Scientist: The target is SsrA-binding protein from Spirochaetia, possibly just one domain of it: MKKPTPTLENKRARRNYEVLETLEAGIALQGTEVKSLREGGGDLLDSYATIQGDELFLLNLRIQPYRNATHFNHEETRTRKLLVHRKEIDKLTSKIREKKLTAVPLKLYFNDRGKVKILLGICRGKQKADKRQDEKKKEADREMARALRDANR

The starting binder is a 66-residue minibinder: PADVTAEELHRRFDALDAVKDKAEAKRILAELNDLAQQLIAEGKADSNQRDYFAWSYDQTLYALNQ

This is the structural model for those sequences.
């Protein structure tokens, strides 16, 4: 059985942003980049999407060099084009420019055909107070779960 | 002249991902690529659509030859 292809998750984006909606996009990649991603060589951490002209770009996506390349390897953090329907570009342009929202990749995965896809999140930043409340709630939930386990012993 | 719009051709490339028979998928891929070249020659595809057609063709062909 072939090993499942990796899925990259951007957990920091989920922590730092309120995700208002999502959009699936294709991503223009070189052959060495696809091979590197199949080996888990990608990192979404500092990446974000922006619109320039009528085109959508993903910046700061890091893809490790493919170590078995013979003549060519890709530049690790080159700017890459995201590929969506034309009407989706129009909608994104309005949300980013008029509503001051941020587009960040939440997940990178391979679809059933084996094509690389990006799940793009259209987001608003979280306030520091909201993050503190989330952490306090998680701590309280952990303490309650532990107490219930102890009581059931 | 092409019988489909660039937007419809985009959707047909997407739908090809669900075709499981590799020989059928290769045949359809070749047909979609011919349509893409025709739309491009007629000036009926913008820069984003041209890039999508090339990307989808390359990625699908690579996958089908595995």
């Amino acid at each position: 059985m072939k090993k499942p292809t990796p899925t990259l998750e951007n957990k920091r984006a989920r922590r730092n942003y309120e995700v208002l909606e999502t959009l699936e996009a294709g991503i223009a990649l070189q052959g060495t980049e696809v091979k590197s991603l199949r080996e888990g060589g990608g990192d979404l951490l500092d990446s974000y999407a922006t619109i320039q002209g009528d085109e959508l770009f993903l910046l700061n996506l890091r893809i490790q060099p493919y170590r078995n390349a013979t003549h060519f390897n890709h530049e690790e953090t080159r700017t890459r084009k995201l590929l969506v329907h034309r009407k989706e570009i129009d909608k994104l342009t309005s949300k980013i420019r008029e509503k001051k929202l941020t587009a960040v990749p939440l997940k990178l995965y391979f679809n059933d055909r084996g094509k690389v896809k990006i799940l793009l999140g259209i987001c608003r930043g979280k306030q520091k107070a909201d993050k503190r409340q989330d952490e306090k709630k998680k701590e309280a939930d952990r303490e309650m779960a532990r107490a219930l386990r102890d009581a059931n012993r | 002249p092409a019988d489909v719009t660039a937007e419809e051709l985009h959707r047909r490339f997407d739908a090809l991902d669900a075709v499981k028979d590799k020989a059928e998928a290769k045949r359809i891929l070749a047909e979609l690529n011919d349509l893409a070249q025709q739309l491009i020659a007629e000036g009926k595809a913008d820069s984003n659509q041209r890039d999508y057609f090339a990307w989808s063709y390359d990625q699908t062909l690579y996958a089908l030859n595995q």

Where do they meet?

Colleague: The binder's first and third helices face the target's strand residues G26, I27, K81, L83, N111 and K115, together with V84, H85, R86 and R113. It is a largely basic surface with a hydrophobic patch. Every structure and effect here comes from a prediction model, and no binding has been measured.

Scientist: Take the starting binder as the baseline. If we make A63V, do we lose predicted affinity?

Colleague: No, it is kept. Alanine in the binder's third helix rests against target R113. The larger valine also reaches G114, to no evident benefit, so the baseline stands.

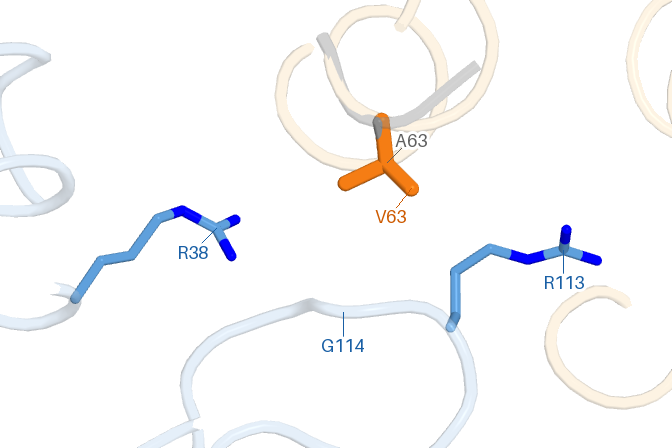
A63V near target R38, R113 and G114, with the old side chain gray, the new one orange and target residues blue. Throughout, dashed lines are the polar contacts of just the one model drawn; some don't hold up in repeat predictions, and the text doesn't count them.

Scientist: With Y62L, is modelled binding tightened or loosened?

Colleague: Seemingly neither. At this third-helix position, neither tyrosine nor leucine keeps a steady hold on the target, which probably explains it. We keep tyrosine.

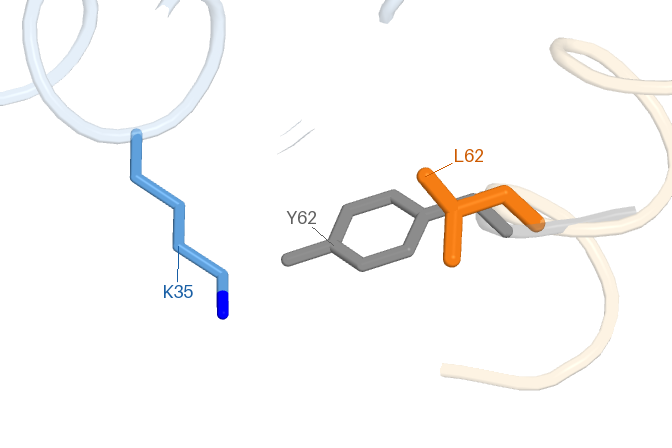
Y62L, shown with target K35.

Scientist: Which direction does predicted affinity move with E7P+D46R?

Colleague: Downward. E7 in the binder's first helix hydrogen-bonds to target H85, which proline only grazes. The binder's loop residue D46 forms a salt bridge with target R86, whereas arginine sets positive against positive. Either change could be responsible, and neither is kept.

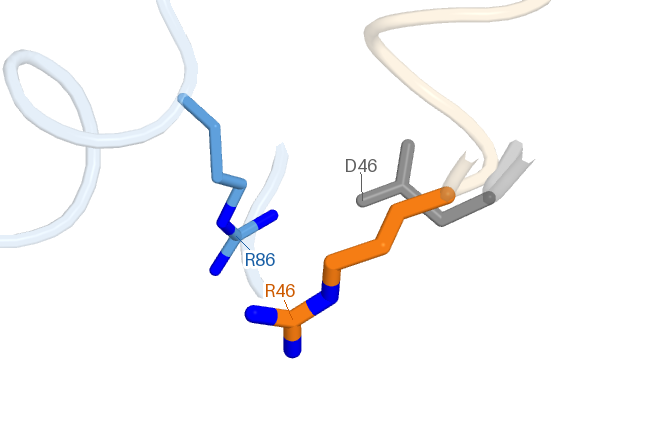
D46R beside target R86.

Scientist: If we make D46P alone, do we lose affinity?

Colleague: Yes, predicted affinity falls. Proline gives up the salt bridge and hardly reaches target R86. It also constrains the loop, but both replacements remove the negative charge, so I infer that the charge matters. Aspartate stays.

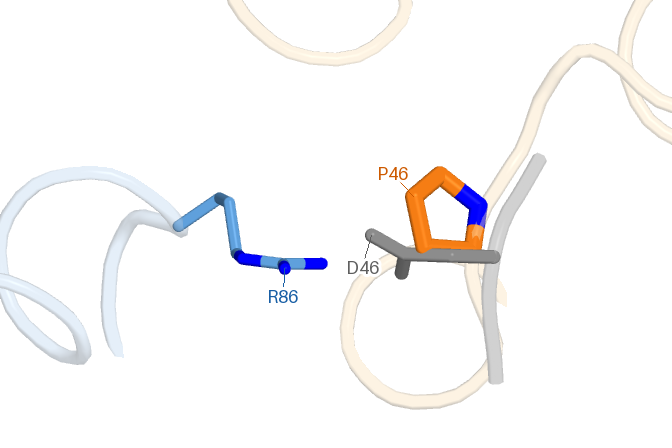
D46P beside target R86.

Scientist: With D51E, is computed binding tightened or loosened?

Colleague: Neither, apparently. In the binder's third helix, aspartate pairs with target K81 but lies near the like charge of target E55. The longer glutamate keeps the salt bridge, avoids E55 and touches L83. Either acid seems to serve, and the baseline is unchanged.

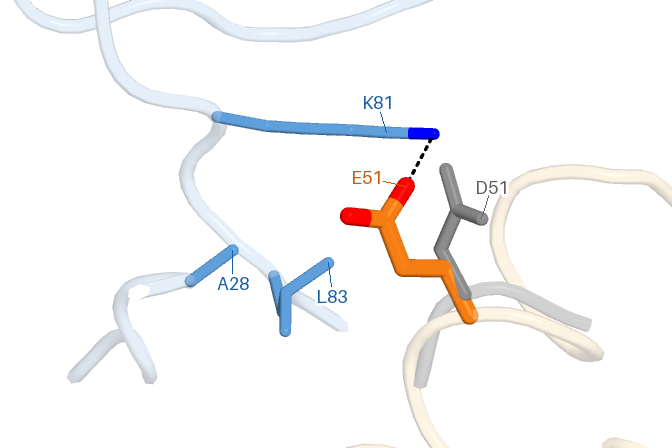
D51E among target A28, K81 and L83.

Scientist: Which way does predicted affinity move with Q59P+A63P?

Colleague: Downward. Binder Q59 lies against target K115 and A63 against R113, and the prolines lose those contacts. Binder Y62 and L64 pick up contacts in the same region, evidently without compensating. Proline lacks the backbone NH a helix needs, so the third helix may distort. We drop the pair.

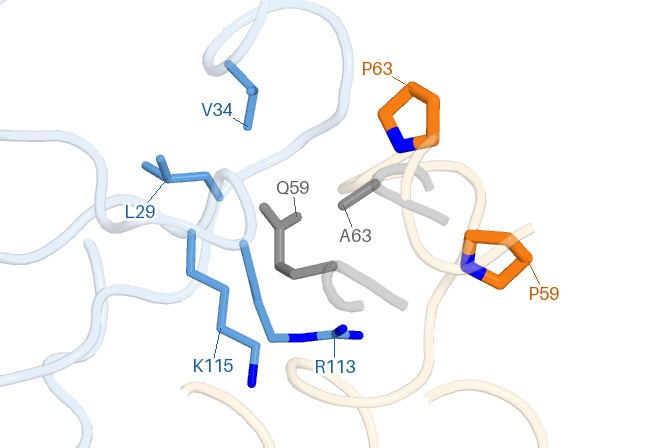
Q59P and A63P with target L29, V34, R113 and K115.

Scientist: Does R11A cost us affinity?

Colleague: No, the prediction holds level. This first-helix arginine only brushes target H85, and so does alanine. The long side chain seems to contribute little, and the baseline stands.

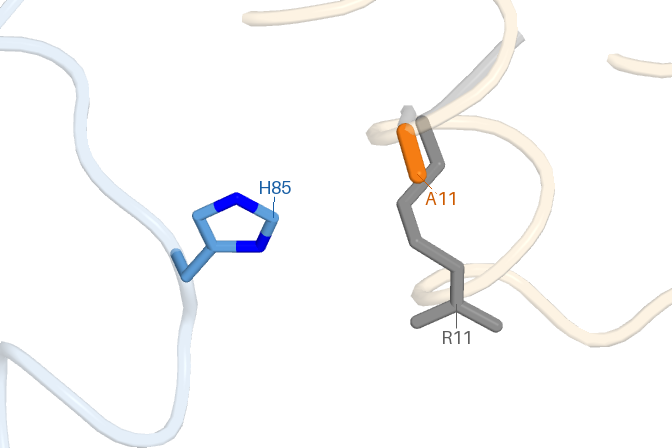
R11A near target H85.

Scientist: With V19L, is modelled binding tighter or looser?

Colleague: Seemingly neither. This binder loop residue hydrogen-bonds to target R113 through its backbone, which leucine does equally well. Binder T60 gains a hydrogen bond to target K115, with no net effect. Valine stays.

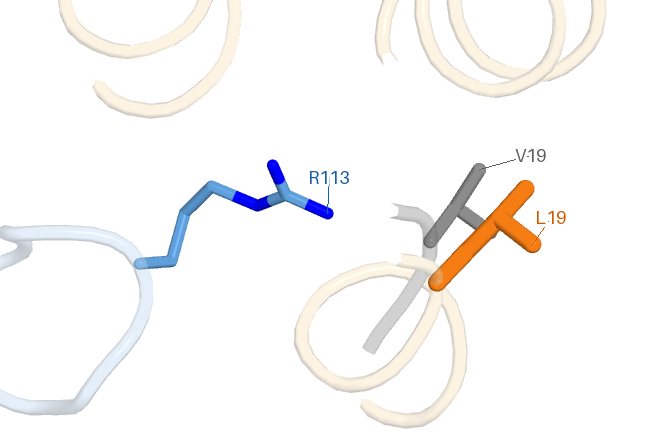
V19L next to target R113.

Scientist: Where does predicted affinity go with E7M+L16F?

Colleague: Sharply downward. In the baseline's first helix, E7 hydrogen-bonds to target H85 and the backbone of L16 to target R113. Methionine cannot replace that polar side chain, and phenylalanine adds bulk. But the model no longer places the binder reliably, so there are no new contacts to assign blame. Both are discarded.

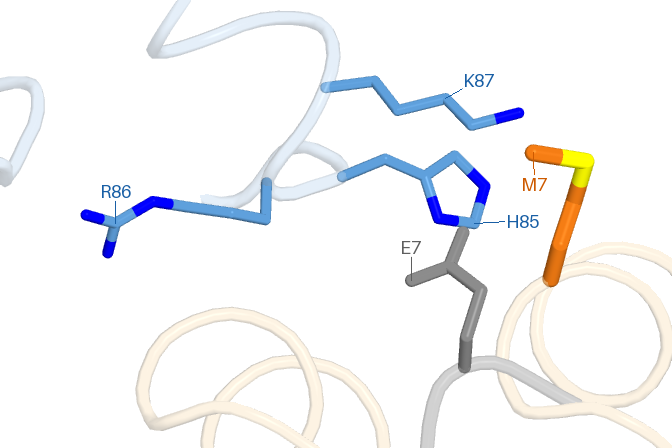
E7M with target H85, R86 and K87.

Scientist: If we make V4I+W55L, do we lose affinity?

Colleague: No, we are predicted to gain it, and this becomes the baseline. The binder's loop position 4 has no lasting target contact with either residue. In its third helix, W55 covers target G26, L83 and K115 and hydrogen-bonds to the backbone of I27. Leucine gives up that bond and nestles against I27 and L83. Meanwhile, binder Q59 gains a hydrogen bond to the backbone of target V116, and binder D51 shifts toward L83, away from target E55. A compact hydrophobic side chain may let the helix settle better, though isoleucine could contribute indirectly.

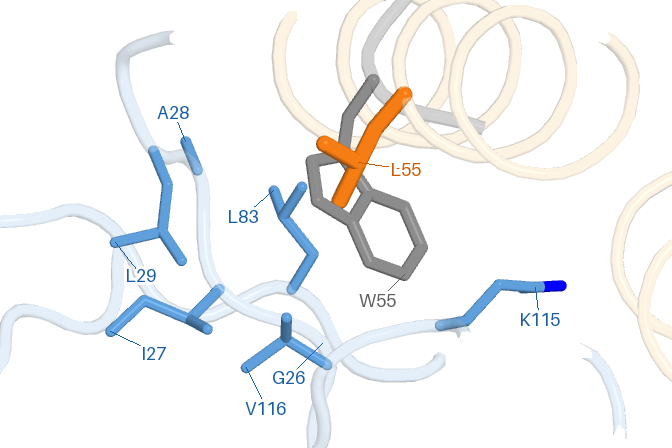
W55L facing target G26, I27, A28, L83 and K115.

Scientist: With R11L, is computed binding tightened or loosened?

Colleague: Neither, by the look of it. Leucine leans on target H85 more fully than arginine does. Still, arginine, alanine and leucine all fare alike, suggesting that binder position 11 is peripheral. We keep arginine.

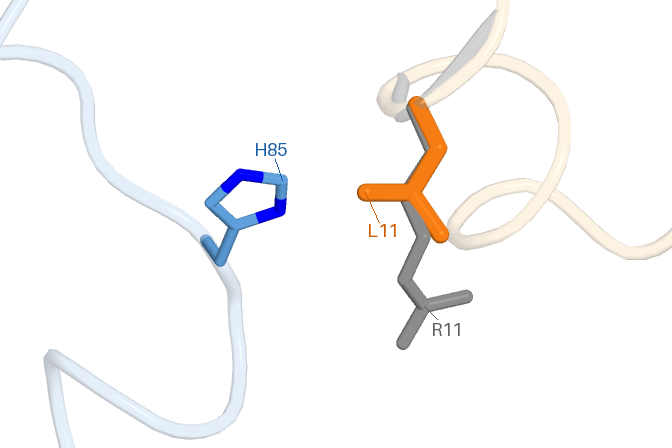
R11L near target H85.

Scientist: Which direction does predicted affinity move with H10E?

Colleague: Upward. Histidine in the binder's first helix rests against target V84 and H85. Glutamate stays against H85 and hydrogen-bonds to the backbone of R86. Binder D46 and Q49 now press against R86 too, and N48 trades its bonds with target D54 and K81 for one to the backbone of V84. Binder E7 loses its bond to H85. A carboxylate that accepts a backbone hydrogen bond plausibly suits this basic stretch. H10E joins the baseline.

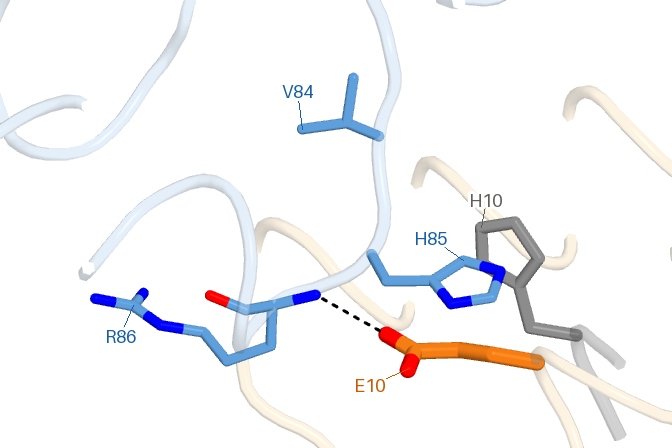
H10E alongside target V84, H85 and R86.

Scientist: If we make A63V on this baseline, do we lose affinity?

Colleague: No, it is expected to hold. As before, valine adds target G114 to alanine's contact with R113, and binder L55 picks up target G26 and I27. The extra contact brings no clear gain, so alanine stays.

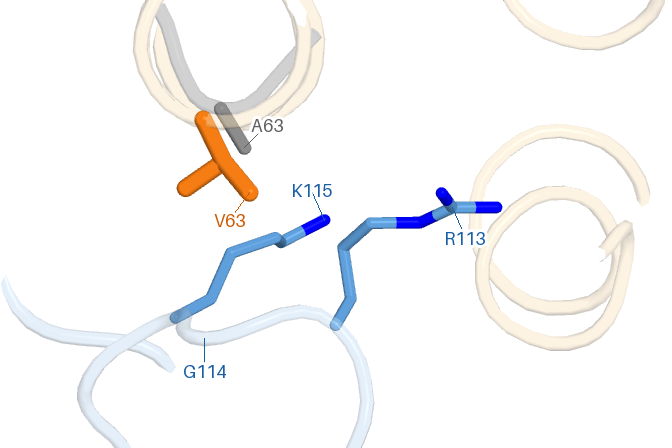
A63V with target R113, G114 and K115.

Scientist: With E10R+I28L, is modelled binding tightened or loosened?

Colleague: Loosened a great deal, by the look of it. Arginine loses glutamate's bond to the backbone of target R86 and bonds to that of V84 instead. The binder shifts, with its D14 losing target H85 and its D46 and Q49 no longer lying snugly against R86. Charge repulsion is a plausible cause. However, position 28 in the binder's second helix, which makes no steady target contact either way, could affect the fold. The baseline stands.

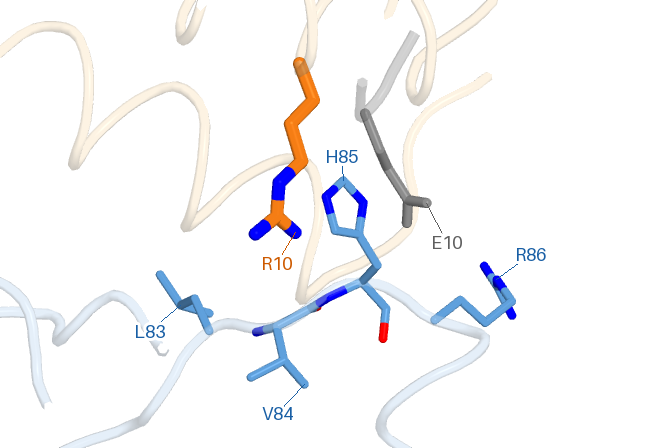
E10R with target L83, V84, H85 and R86.

Scientist: Which way does predicted affinity move with N48H+L55W?

Colleague: Nowhere; it stays put. In the binder's third helix, N48 bonds to the backbone of target V84. Histidine instead bonds to target R86 and the backbone of D54, and touches I89. Tryptophan keeps leucine's contacts with target A28 and L83, adds G26 and K115, and bonds to the backbone of I27, while binder Q59 loses its own bond there. The changes may offset each other or both be neutral, so leucine is not clearly essential. Neither is adopted.

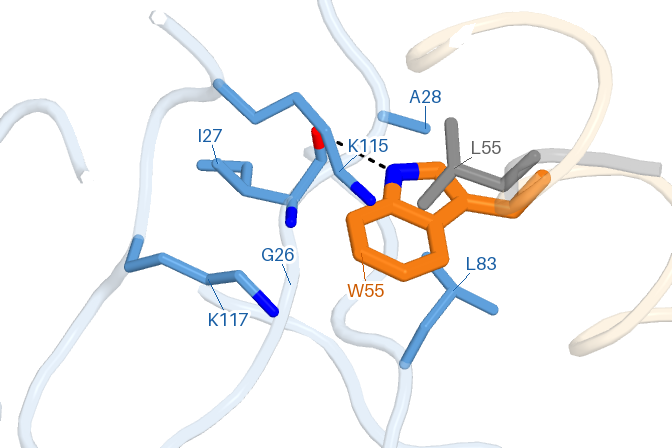
L55W facing target G26, I27, A28, L83 and K115.

Scientist: Would V19E+Y52M cost us affinity?

Colleague: Yes, predicted affinity falls steeply. Binder Y52, in the third helix, lies across target L83, V84 and H85 and hydrogen-bonds to H85. Methionine has neither its ring nor its hydroxyl. Glutamate also puts a charge in the binder loop whose backbone holds target R113. No trustworthy placement emerges, so either could be the cause, and both are dropped.

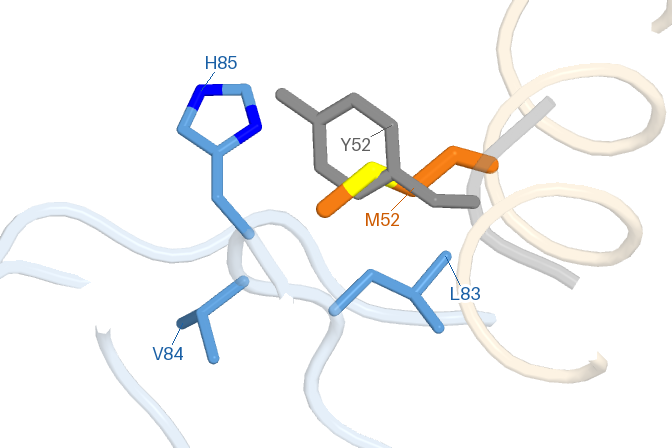
Y52M with target L83, V84 and H85.

Scientist: With L16Y+L64F, is computed binding tightened or loosened?

Colleague: Much looser, it appears. Tyrosine keeps leucine's backbone bond to target R113 and adds further bonding and packing there. Yet neighbouring binder D17 loses its hydrogen bond to target N111 and its packing against R113 and K115. In the third helix, L64 just skims R113, and phenylalanine makes no steady contact. Aromatic bulk may displace D17, though the changes cannot be separated. We keep both leucines.

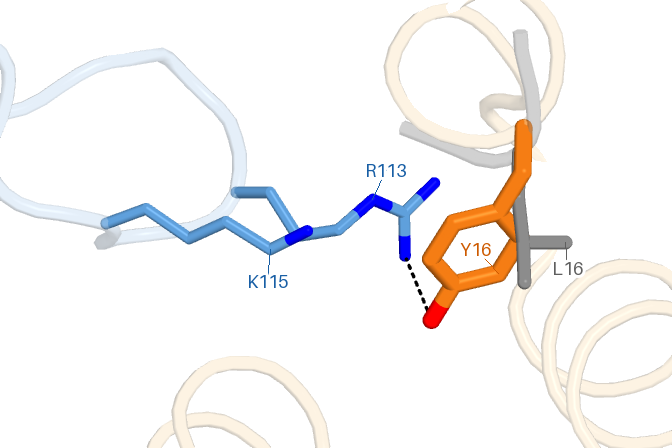
L16Y near target R113 and K115.

Scientist: Which direction does predicted affinity move with Q49K+S56A?

Colleague: Far downward. Both sit in the binder's third helix, where Q49 rests against target R86 and S56 lightly touches K115. Lysine would bring positive charge toward R86, and alanine removes a hydroxyl. Repulsion is a reasonable guess, but the binder's position is too uncertain to show it. Neither is kept.

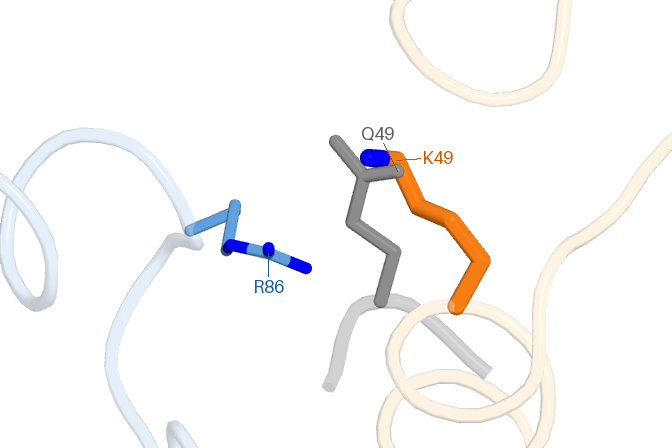
Q49K beside target R86.

Scientist: Which design is best overall?

Colleague: The one carrying V4I+H10E+W55L. It is predicted to bind far better than the starting binder, with a confidently modelled interface. Its sequence is: PADITAEELERRFDALDAVKDKAEAKRILAELNDLAQQLIAEGKADSNQRDYFALSYDQTLYALNQ

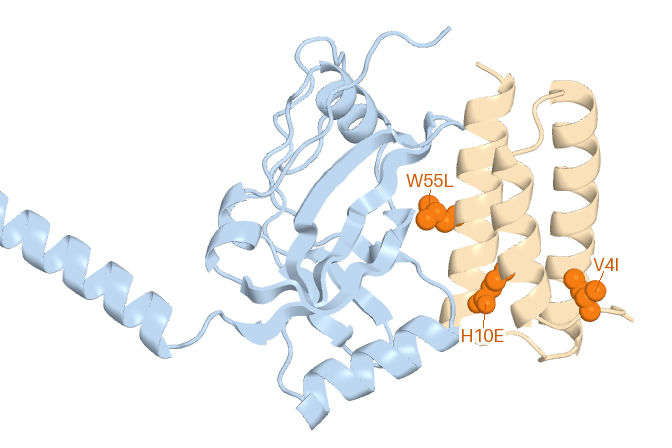
The whole final complex, with the target pale blue, the binder pale orange and side chains that differ from the start as orange spheres.

Scientist: So what does this target want from a binder?

Colleague: The predictions favor acids facing its basic residues. The clearest evidence is for binder E10 at the backbone of target R86 and binder D46 at its side chain. Binder D17 pairs with target K115, and either aspartate or glutamate at binder position 51 pairs with K81.

Around target L83, they favor a hydrophobic residue at binder position 55, with leucine in the best design, and keeping Y52 against target H85, though its role is never isolated. Polar binder residues complete the interface: D14 bonds to target H85, N48 and Q59 to the target's backbone, and T60 to K115. The backbone at binder positions 16 and 19 holds target R113. Binder positions 11 and 62 tolerate the replacements tried, and 63 takes alanine or valine.

The predictions disfavor losing the acid at binder position 46. With less certainty, because those changes come in pairs, they also argue against positive charge near target R86, prolines in the binder's helices and aromatic bulk at its position 16.